# Residue replacements in a minibinder against a UmuC domain-containing protein

The target was a UmuC domain-containing protein, possibly just one domain of it.

Target sequence: MGLVDFSCFPRRSVLCVDAKSFFASVEAVRRGLDPLEAYIAVVSDARRAGAVVLASSPRVKSEYNIKTGNRLFEIPKRSPIMVVEPNKGQ

Starting minibinder: RLYSAEEVLRRVRELLDSGRLYGELSFLVEDSNGRPYPLRVTRRGKRLVIRARMPRRQVADAVRVALDIIMIARSRGFRVRVEMEVFHN

A model of the two together, with the target as the first chain:
């Protein structure tokens, strides 16, 4: 894999495992946020409580257990989670 | 030898359009600051796996390149998986 030496870094994280989950990382980057630390959930329609969560950032998955397939109404209102729709302008 | 994001995308298009069922590309990709990170693209049939390793400061650039690869591959009917190992201080 590479000619770059990573042994000087004490920790590592794994970011994204499928294309849909990756889109939460994309939305974080678009907003100038760190995709590993951001609280972002991408939903199909932010105006509908029954909307499907399409992707969530690592922090949202680990701290709130909100993943692809969850519904918007399952996201705690008193949370730092930013709810976004996929690129509206497409 | 460092590849620009544009060169990586060109090589990925060639891999996906080649008609081969299996292929693998390995790159050292140059980020927007001239720093390298390794990126590998593996094709098996209509599946594509993108693997990259980088320190945290390069994640945004790597995410952008991976997105472009995903868009190319999905337009051609591929299923895509992304694995990024991010190294921290």
């Amino acid at each position: 894999m590479g000619l770059v030496d990573f042994s000087c870094f004490p920790r590592r994280s794994v970011l994204c495992v499928d294309a849909k989950s990756f889109f939460a990382s994309v939305e974080a980057v678009r907003r100038g946020l760190d995709p590993l630390e951001a609280y972002i959930a991408v939903v199909s329609d932010a105006r509908r409580a029954g909307a499907v969560v399409l992707a969530s950032s690592p922090r949202v998955k680990s701290e709130y257990n909100i993943k692809t397939g969850n519904r918007l109404f399952e996201i705690p209102k008193r949370s730092p989670i930013m709810v976004v729709e996929p690129n509206k302008g497409q | 030898r460092l590849y620009s994001a544009e060169e990586v995308l060109r090589r990925v298009r060639e891999l996906l359009d080649s008609g081969r069922l299996y292929g693998e590309l390995s790159f050292l990709v140059e980020d927007s600051n001239g720093r390298p990170y390794p990126l590998r693209v593996t094709r098996r049939g209509k599946r594509l796996v993108i693997r990259a390793r980088m320190p945290r400061r390069q994640v945004a650039d790597a995410v952008r390149v991976a997105l472009d690869i995903i868009m190319i591959a999905r337009s051609r009917g591929f299923r895509v998986r992304v694995e990024m190992e991010v190294f921290h201080n």

All structures and changes in binding described here were predicted by computer, and none was measured experimentally.

## 1. Valine 59 to tryptophan

Val59, in the binder's second helix, rested against the target's Pro35. With tryptophan there, the mutant came out behind the starting design in the prediction and was dropped. It could not be placed reliably on the target, so the cause was unclear; the large ring may have been hard to accommodate in this particular sequence.

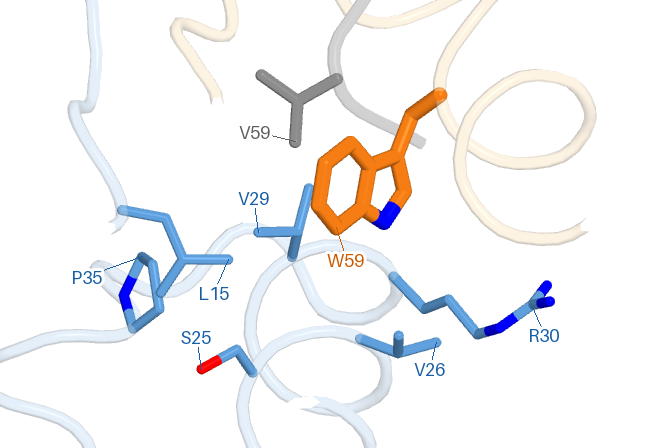
Valine 59 to tryptophan, with the old side chain gray, the new one orange and target residues, including Val29 and Pro35, blue. Dashes in these pictures mark polar contacts in a single prediction; a bond that most other predictions lack is treated as absent in the text.

## 2. Histidine 88 to aspartate

His88, in the binder's fourth strand, lay against target Arg11 and Arg12 and hydrogen-bonded to Ser13 and the backbone of Arg11. The aspartate mutant finished level with the starting design and was not kept. Asp88 had no lasting contact, and binder Asn89 left target Phe9, suggesting that this end of the strand contributed little.

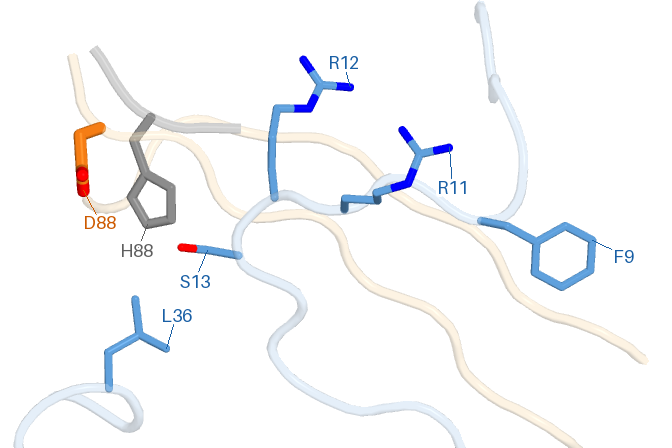
Histidine 88 to aspartate, beside target Arg11, Arg12 and Ser13.

## 3. Glutamate 83 to phenylalanine

Glu83, on the same binder strand, only grazed target Leu15 and Cys16. The prediction hardly moved with phenylalanine, so glutamate stayed. The ring reached target Val17, but this added hydrophobic contact apparently counted for little.

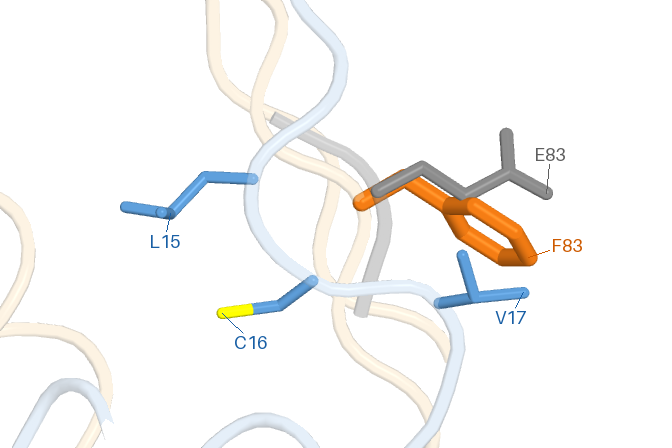
Glutamate 83 to phenylalanine, with target Leu15, Cys16 and Val17.

## 4. Leucine 67 to histidine

Leu67, in the binder's second helix, sat against Phe23 and Val26 on a target helix. Histidine came out far ahead in the prediction, and this mutant became the best design so far.

His67 kept the same partners, while binder Ile70 gained contact with target Ala19 and binder Asn89 lost target Phe9. The flat, partly polar ring may have suited Phe23 and let the helices settle together, although the contacts alone did not explain so large a gain.

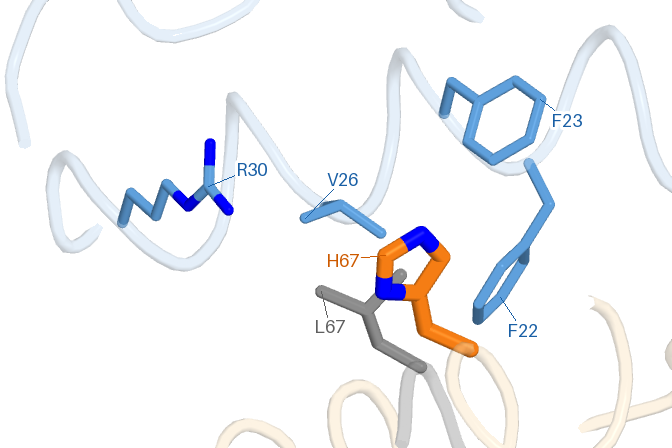
Leucine 67 to histidine, near target Phe23 and Val26.

## 5. Proline 38 to asparagine

Pro38, in the binder's second strand, touched target Met1, Val4 and Phe6. Asparagine roughly tied with the best design so far and was not adopted. It met target Leu3 and Val4 and hydrogen-bonded to the Val4 backbone, while binder Arg53 lost target Phe6. The gains and losses may have cancelled.

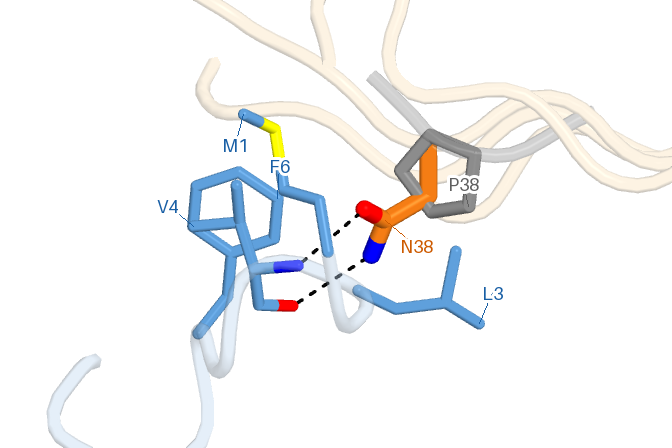
Proline 38 to asparagine, with target Met1, Leu3, Val4 and Phe6.

## 6. Valine 63 to lysine

Val63, in the binder's second helix, nestled among target Phe22, Ser25, Val26 and Val29. The lysine mutant fell far behind in the prediction and was discarded. No dependable bound arrangement emerged, plausibly because a long, charged side chain was a poor match for this largely hydrophobic patch.

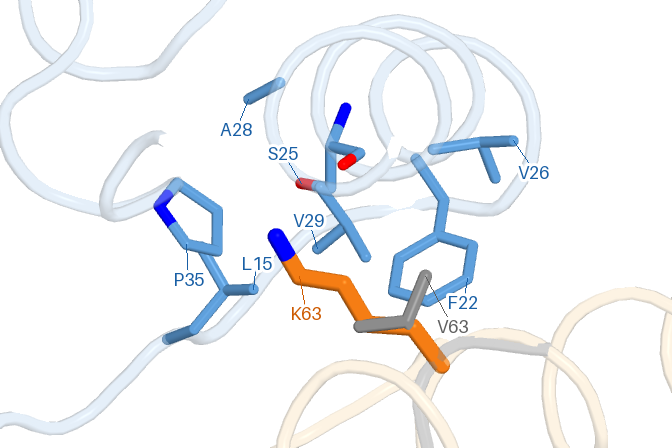
Valine 63 to lysine, overlaid on the earlier design's pose, with target Phe22, Ser25, Val26 and Val29.

## 7. Proline 38 to alanine

Binder Pro38, still next to target Met1, Val4 and Phe6, was changed to alanine. This mutant came out neither ahead nor behind, and proline remained. Ala38 touched only target Met1, which suggested that proline's own contacts were dispensable.

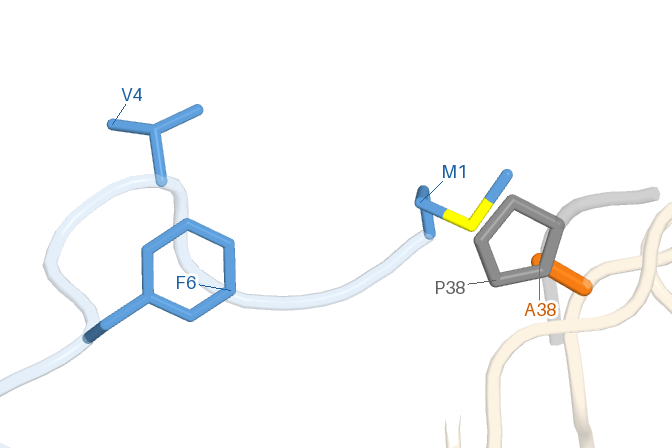
Proline 38 to alanine, beside target Met1, Val4 and Phe6.

## 8. Arginine 64 to tyrosine

Arg64, in the binder's second helix, made only glancing contact with target Val29. The prediction put tyrosine ahead, and it joined His67 in the best design so far. Tyr64 lay against both Val29 and Arg30 of the target. Its ring probably offered them a broader surface, and removing a positive charge near Arg30 may also have helped.

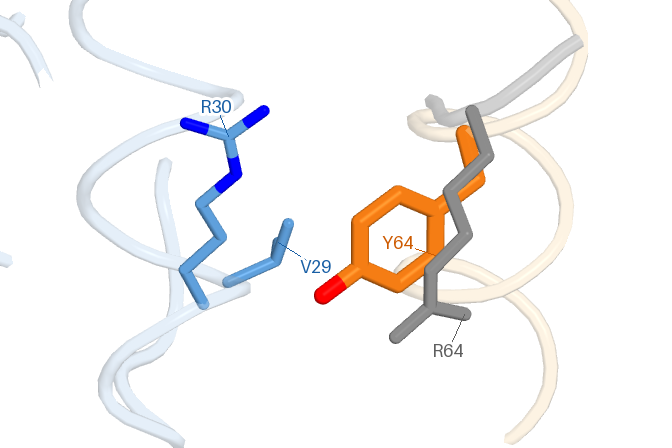
Arginine 64 to tyrosine, with target Val29 and Arg30.

## 9. Arginine 53 to phenylalanine

Arg53, in the binder's third strand, leaned on target Phe6. Phenylalanine came out far behind the best design so far and was set aside. The new ring found no stable partner, binder Pro36 lost target Val4, and binder Pro38 and Pro55 lost target Phe6. A rigid ring here seemed to dislodge the target's N-terminal loop.

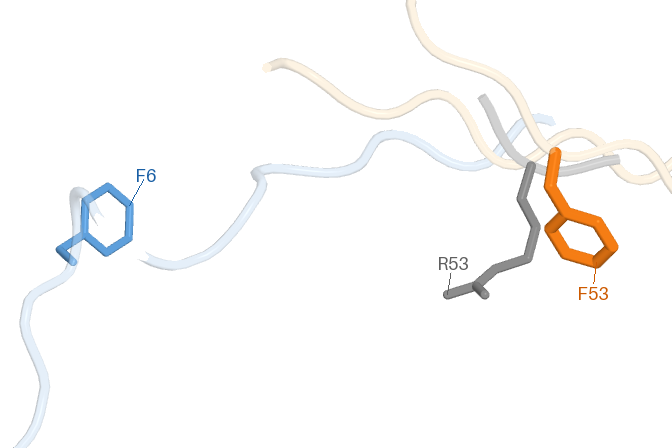
Arginine 53 to phenylalanine, with target Phe6.

## 10. Arginine 53 to threonine

The same binder arginine, alongside target Phe6, was replaced with threonine. This mutant trailed in the prediction, so Arg53 stayed. Thr53 still touched Phe6, and binder Glu85 gained packing against target Arg12, so the contacts did not explain the loss. Arginine's length, or the attraction between its charge and an aromatic ring, may have mattered.

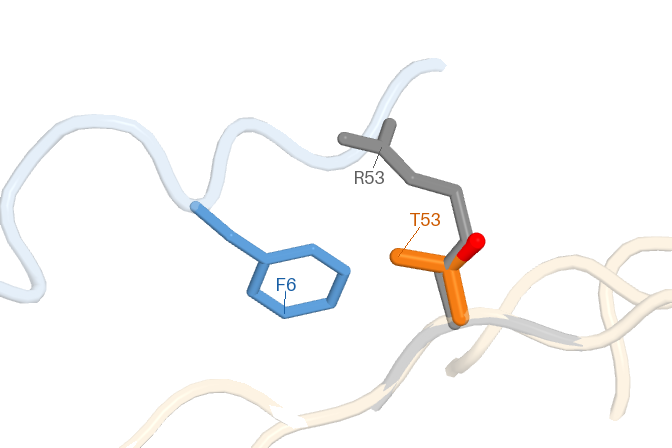
Arginine 53 to threonine, with target Phe6.

## 11. Methionine 84 to serine

Met84, in the binder's fourth strand, paired with the backbone of target Leu15 and tucked its side chain against Leu15 and Phe22. Serine left the mutant far behind in the prediction and was rejected.

The backbone hydrogen bond survived, but the side-chain packing vanished. Binder Pro36, Pro38 and Pro55 also lost target Val4, Phe6 and Phe9, respectively. Strand pairing alone was apparently not enough without a hydrophobic side chain to fill this space.

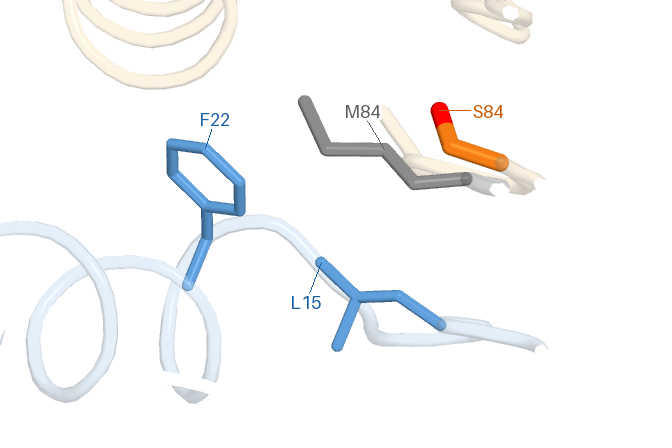
Methionine 84 to serine, near target Leu15 and Phe22.

## 12. Proline 38 to phenylalanine

In the best design so far, binder Pro38 contacted target Val4 and Phe6. The phenylalanine mutant came out behind, and proline was retained. Phe38 made no consistent contact with the target. Since asparagine and alanine had been tolerated, bulk was the likelier problem than the loss of proline.

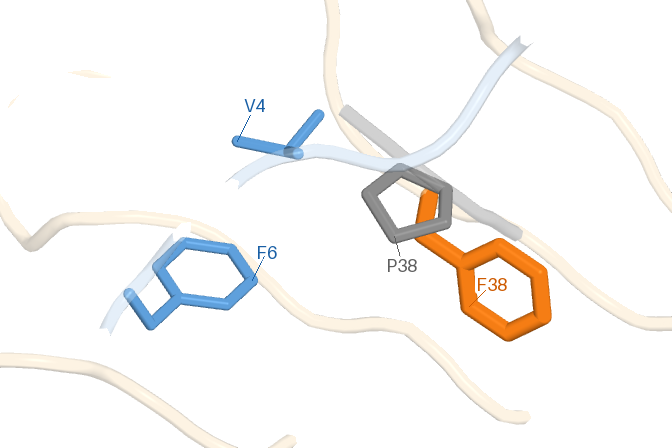
Proline 38 to phenylalanine, with target Val4 and Phe6.

## 13. Tyrosine 64 to valine

Binder Tyr64 covered target Val29 and Arg30. With valine, the design dropped behind in the prediction, so tyrosine was kept. Val64 scarcely reached Val29 and missed Arg30, suggesting that tyrosine's advantage involved its reach as well as any benefit of being uncharged.

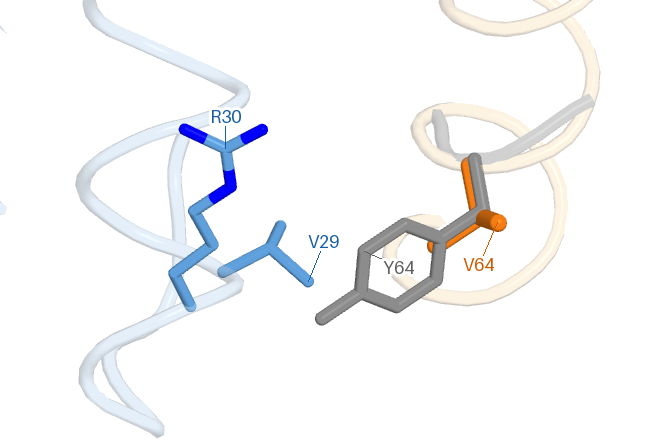
Tyrosine 64 to valine, with target Val29 and Arg30.

## 14. Valine 59 to tryptophan

Binder Val59, against target Pro35, was again replaced with tryptophan, now alongside His67 and Tyr64. The mutant came out ahead in the prediction and became the best design so far.

Trp59 spread across target Leu15, Asp34, Pro35 and Leu36. Binder Arg74 gained packing with target Phe23, and binder Glu85 with target Arg12, while binder Val86 lost target Leu36. The same replacement had come out behind in the starting design. The intervening replacements may have seated the helix so that the ring could fit, though their separate roles in this were not tested.

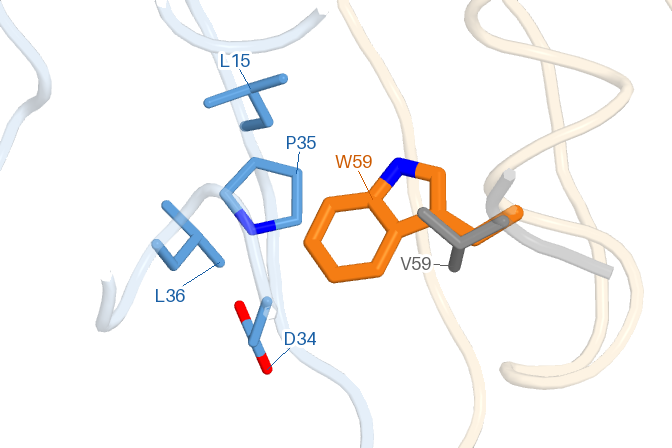
Valine 59 to tryptophan, with target Leu15, Asp34, Pro35 and Leu36.

## 15. Arginine 1 to histidine

Arg1, in a loop at the binder's N-terminus, had no persistent contact with the target. Histidine made no appreciable difference to the prediction and was not carried forward. It too lacked a target partner, as expected for a position outside the interface.

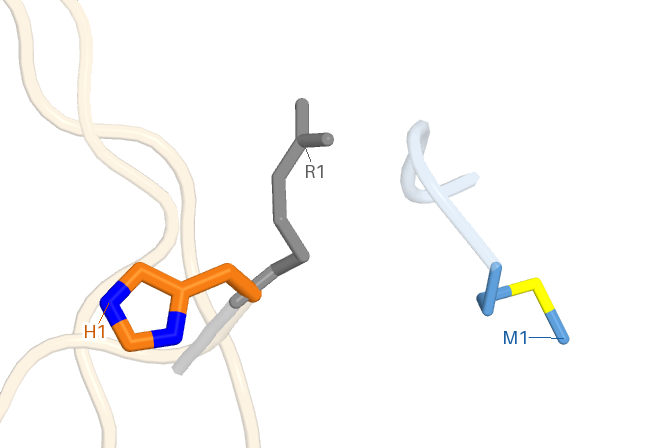
Arginine 1 to histidine, with target Met1.

## 16. Phenylalanine 87 to methionine

Phe87, in the binder's fourth strand, sat among target Phe6, Phe9 and Arg12. The prediction placed methionine far behind, and Phe87 stayed. Met87 touched the same residues, so lost partners could not account for the result. A flexible chain probably could not reproduce the fit of a flat ring against aromatic and arginine side chains.

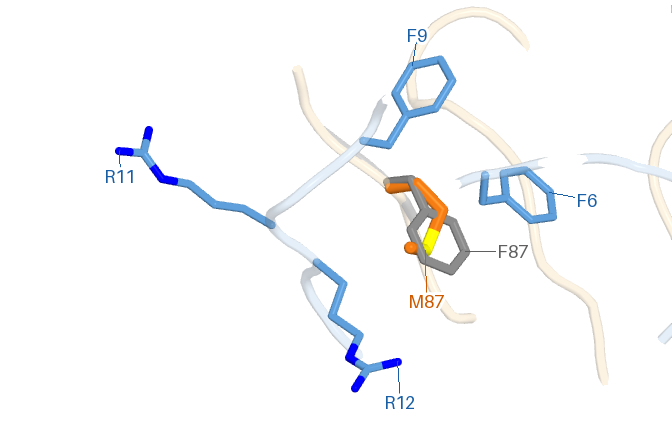
Phenylalanine 87 to methionine, near target Phe6, Phe9 and Arg12.

## 17. Alanine 60 to serine

Ala60, in the binder's second helix, abutted target Val29. The serine mutant ran about even with the best design so far, and alanine remained. Ser60 only brushed Val29, suggesting that this small contact was not critical.

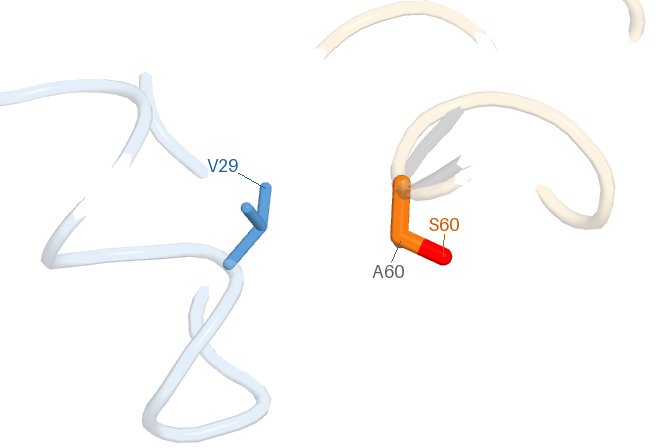
Alanine 60 to serine, with target Val29.

## The final design and what the target favored

The best design overall was mutant 14, which combined leucine 67 to histidine, arginine 64 to tyrosine and valine 59 to tryptophan. It came out far ahead of the starting design in the prediction, with a confidently modelled interface.

Final sequence: RLYSAEEVLRRVRELLDSGRLYGELSFLVEDSNGRPYPLRVTRRGKRLVIRARMPRRQWADAVYVAHDIIMIARSRGFRVRVEMEVFHN

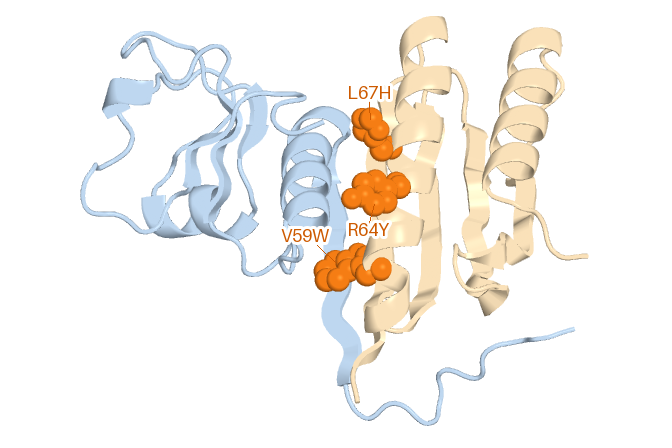
The whole final complex, with the target pale blue, the binder pale orange and side chains that differ from the start as orange spheres.

The predictions favored a binder helix that presented rings to the target: His67 against target Phe23 and Val26, Tyr64 against target Val29 and Arg30 and, with those in place, Trp59 against the target loop around Pro35. Between them, binder position 63 did far better with a compact, hydrophobic valine than with lysine.

The binder's fourth strand paired with the target backbone from Arg11 to Ala19, but its side chains mattered too. The predictions preferred hydrophobic methionine at 84, facing target Phe22, and aromatic phenylalanine at 87, facing target Phe6, Phe9 and Arg12. Near the target's N-terminal loop, they favored arginine at binder position 53 and a modestly sized residue at 38.

The binder changes to avoid were lysine at 63, a small polar residue at 84, loss of the ring at 64 or 87, phenylalanine at 38 or 53, and threonine at 53. Positions 1, 60, 83 and 88 each tolerated the one replacement tried, with no predicted gain in binding.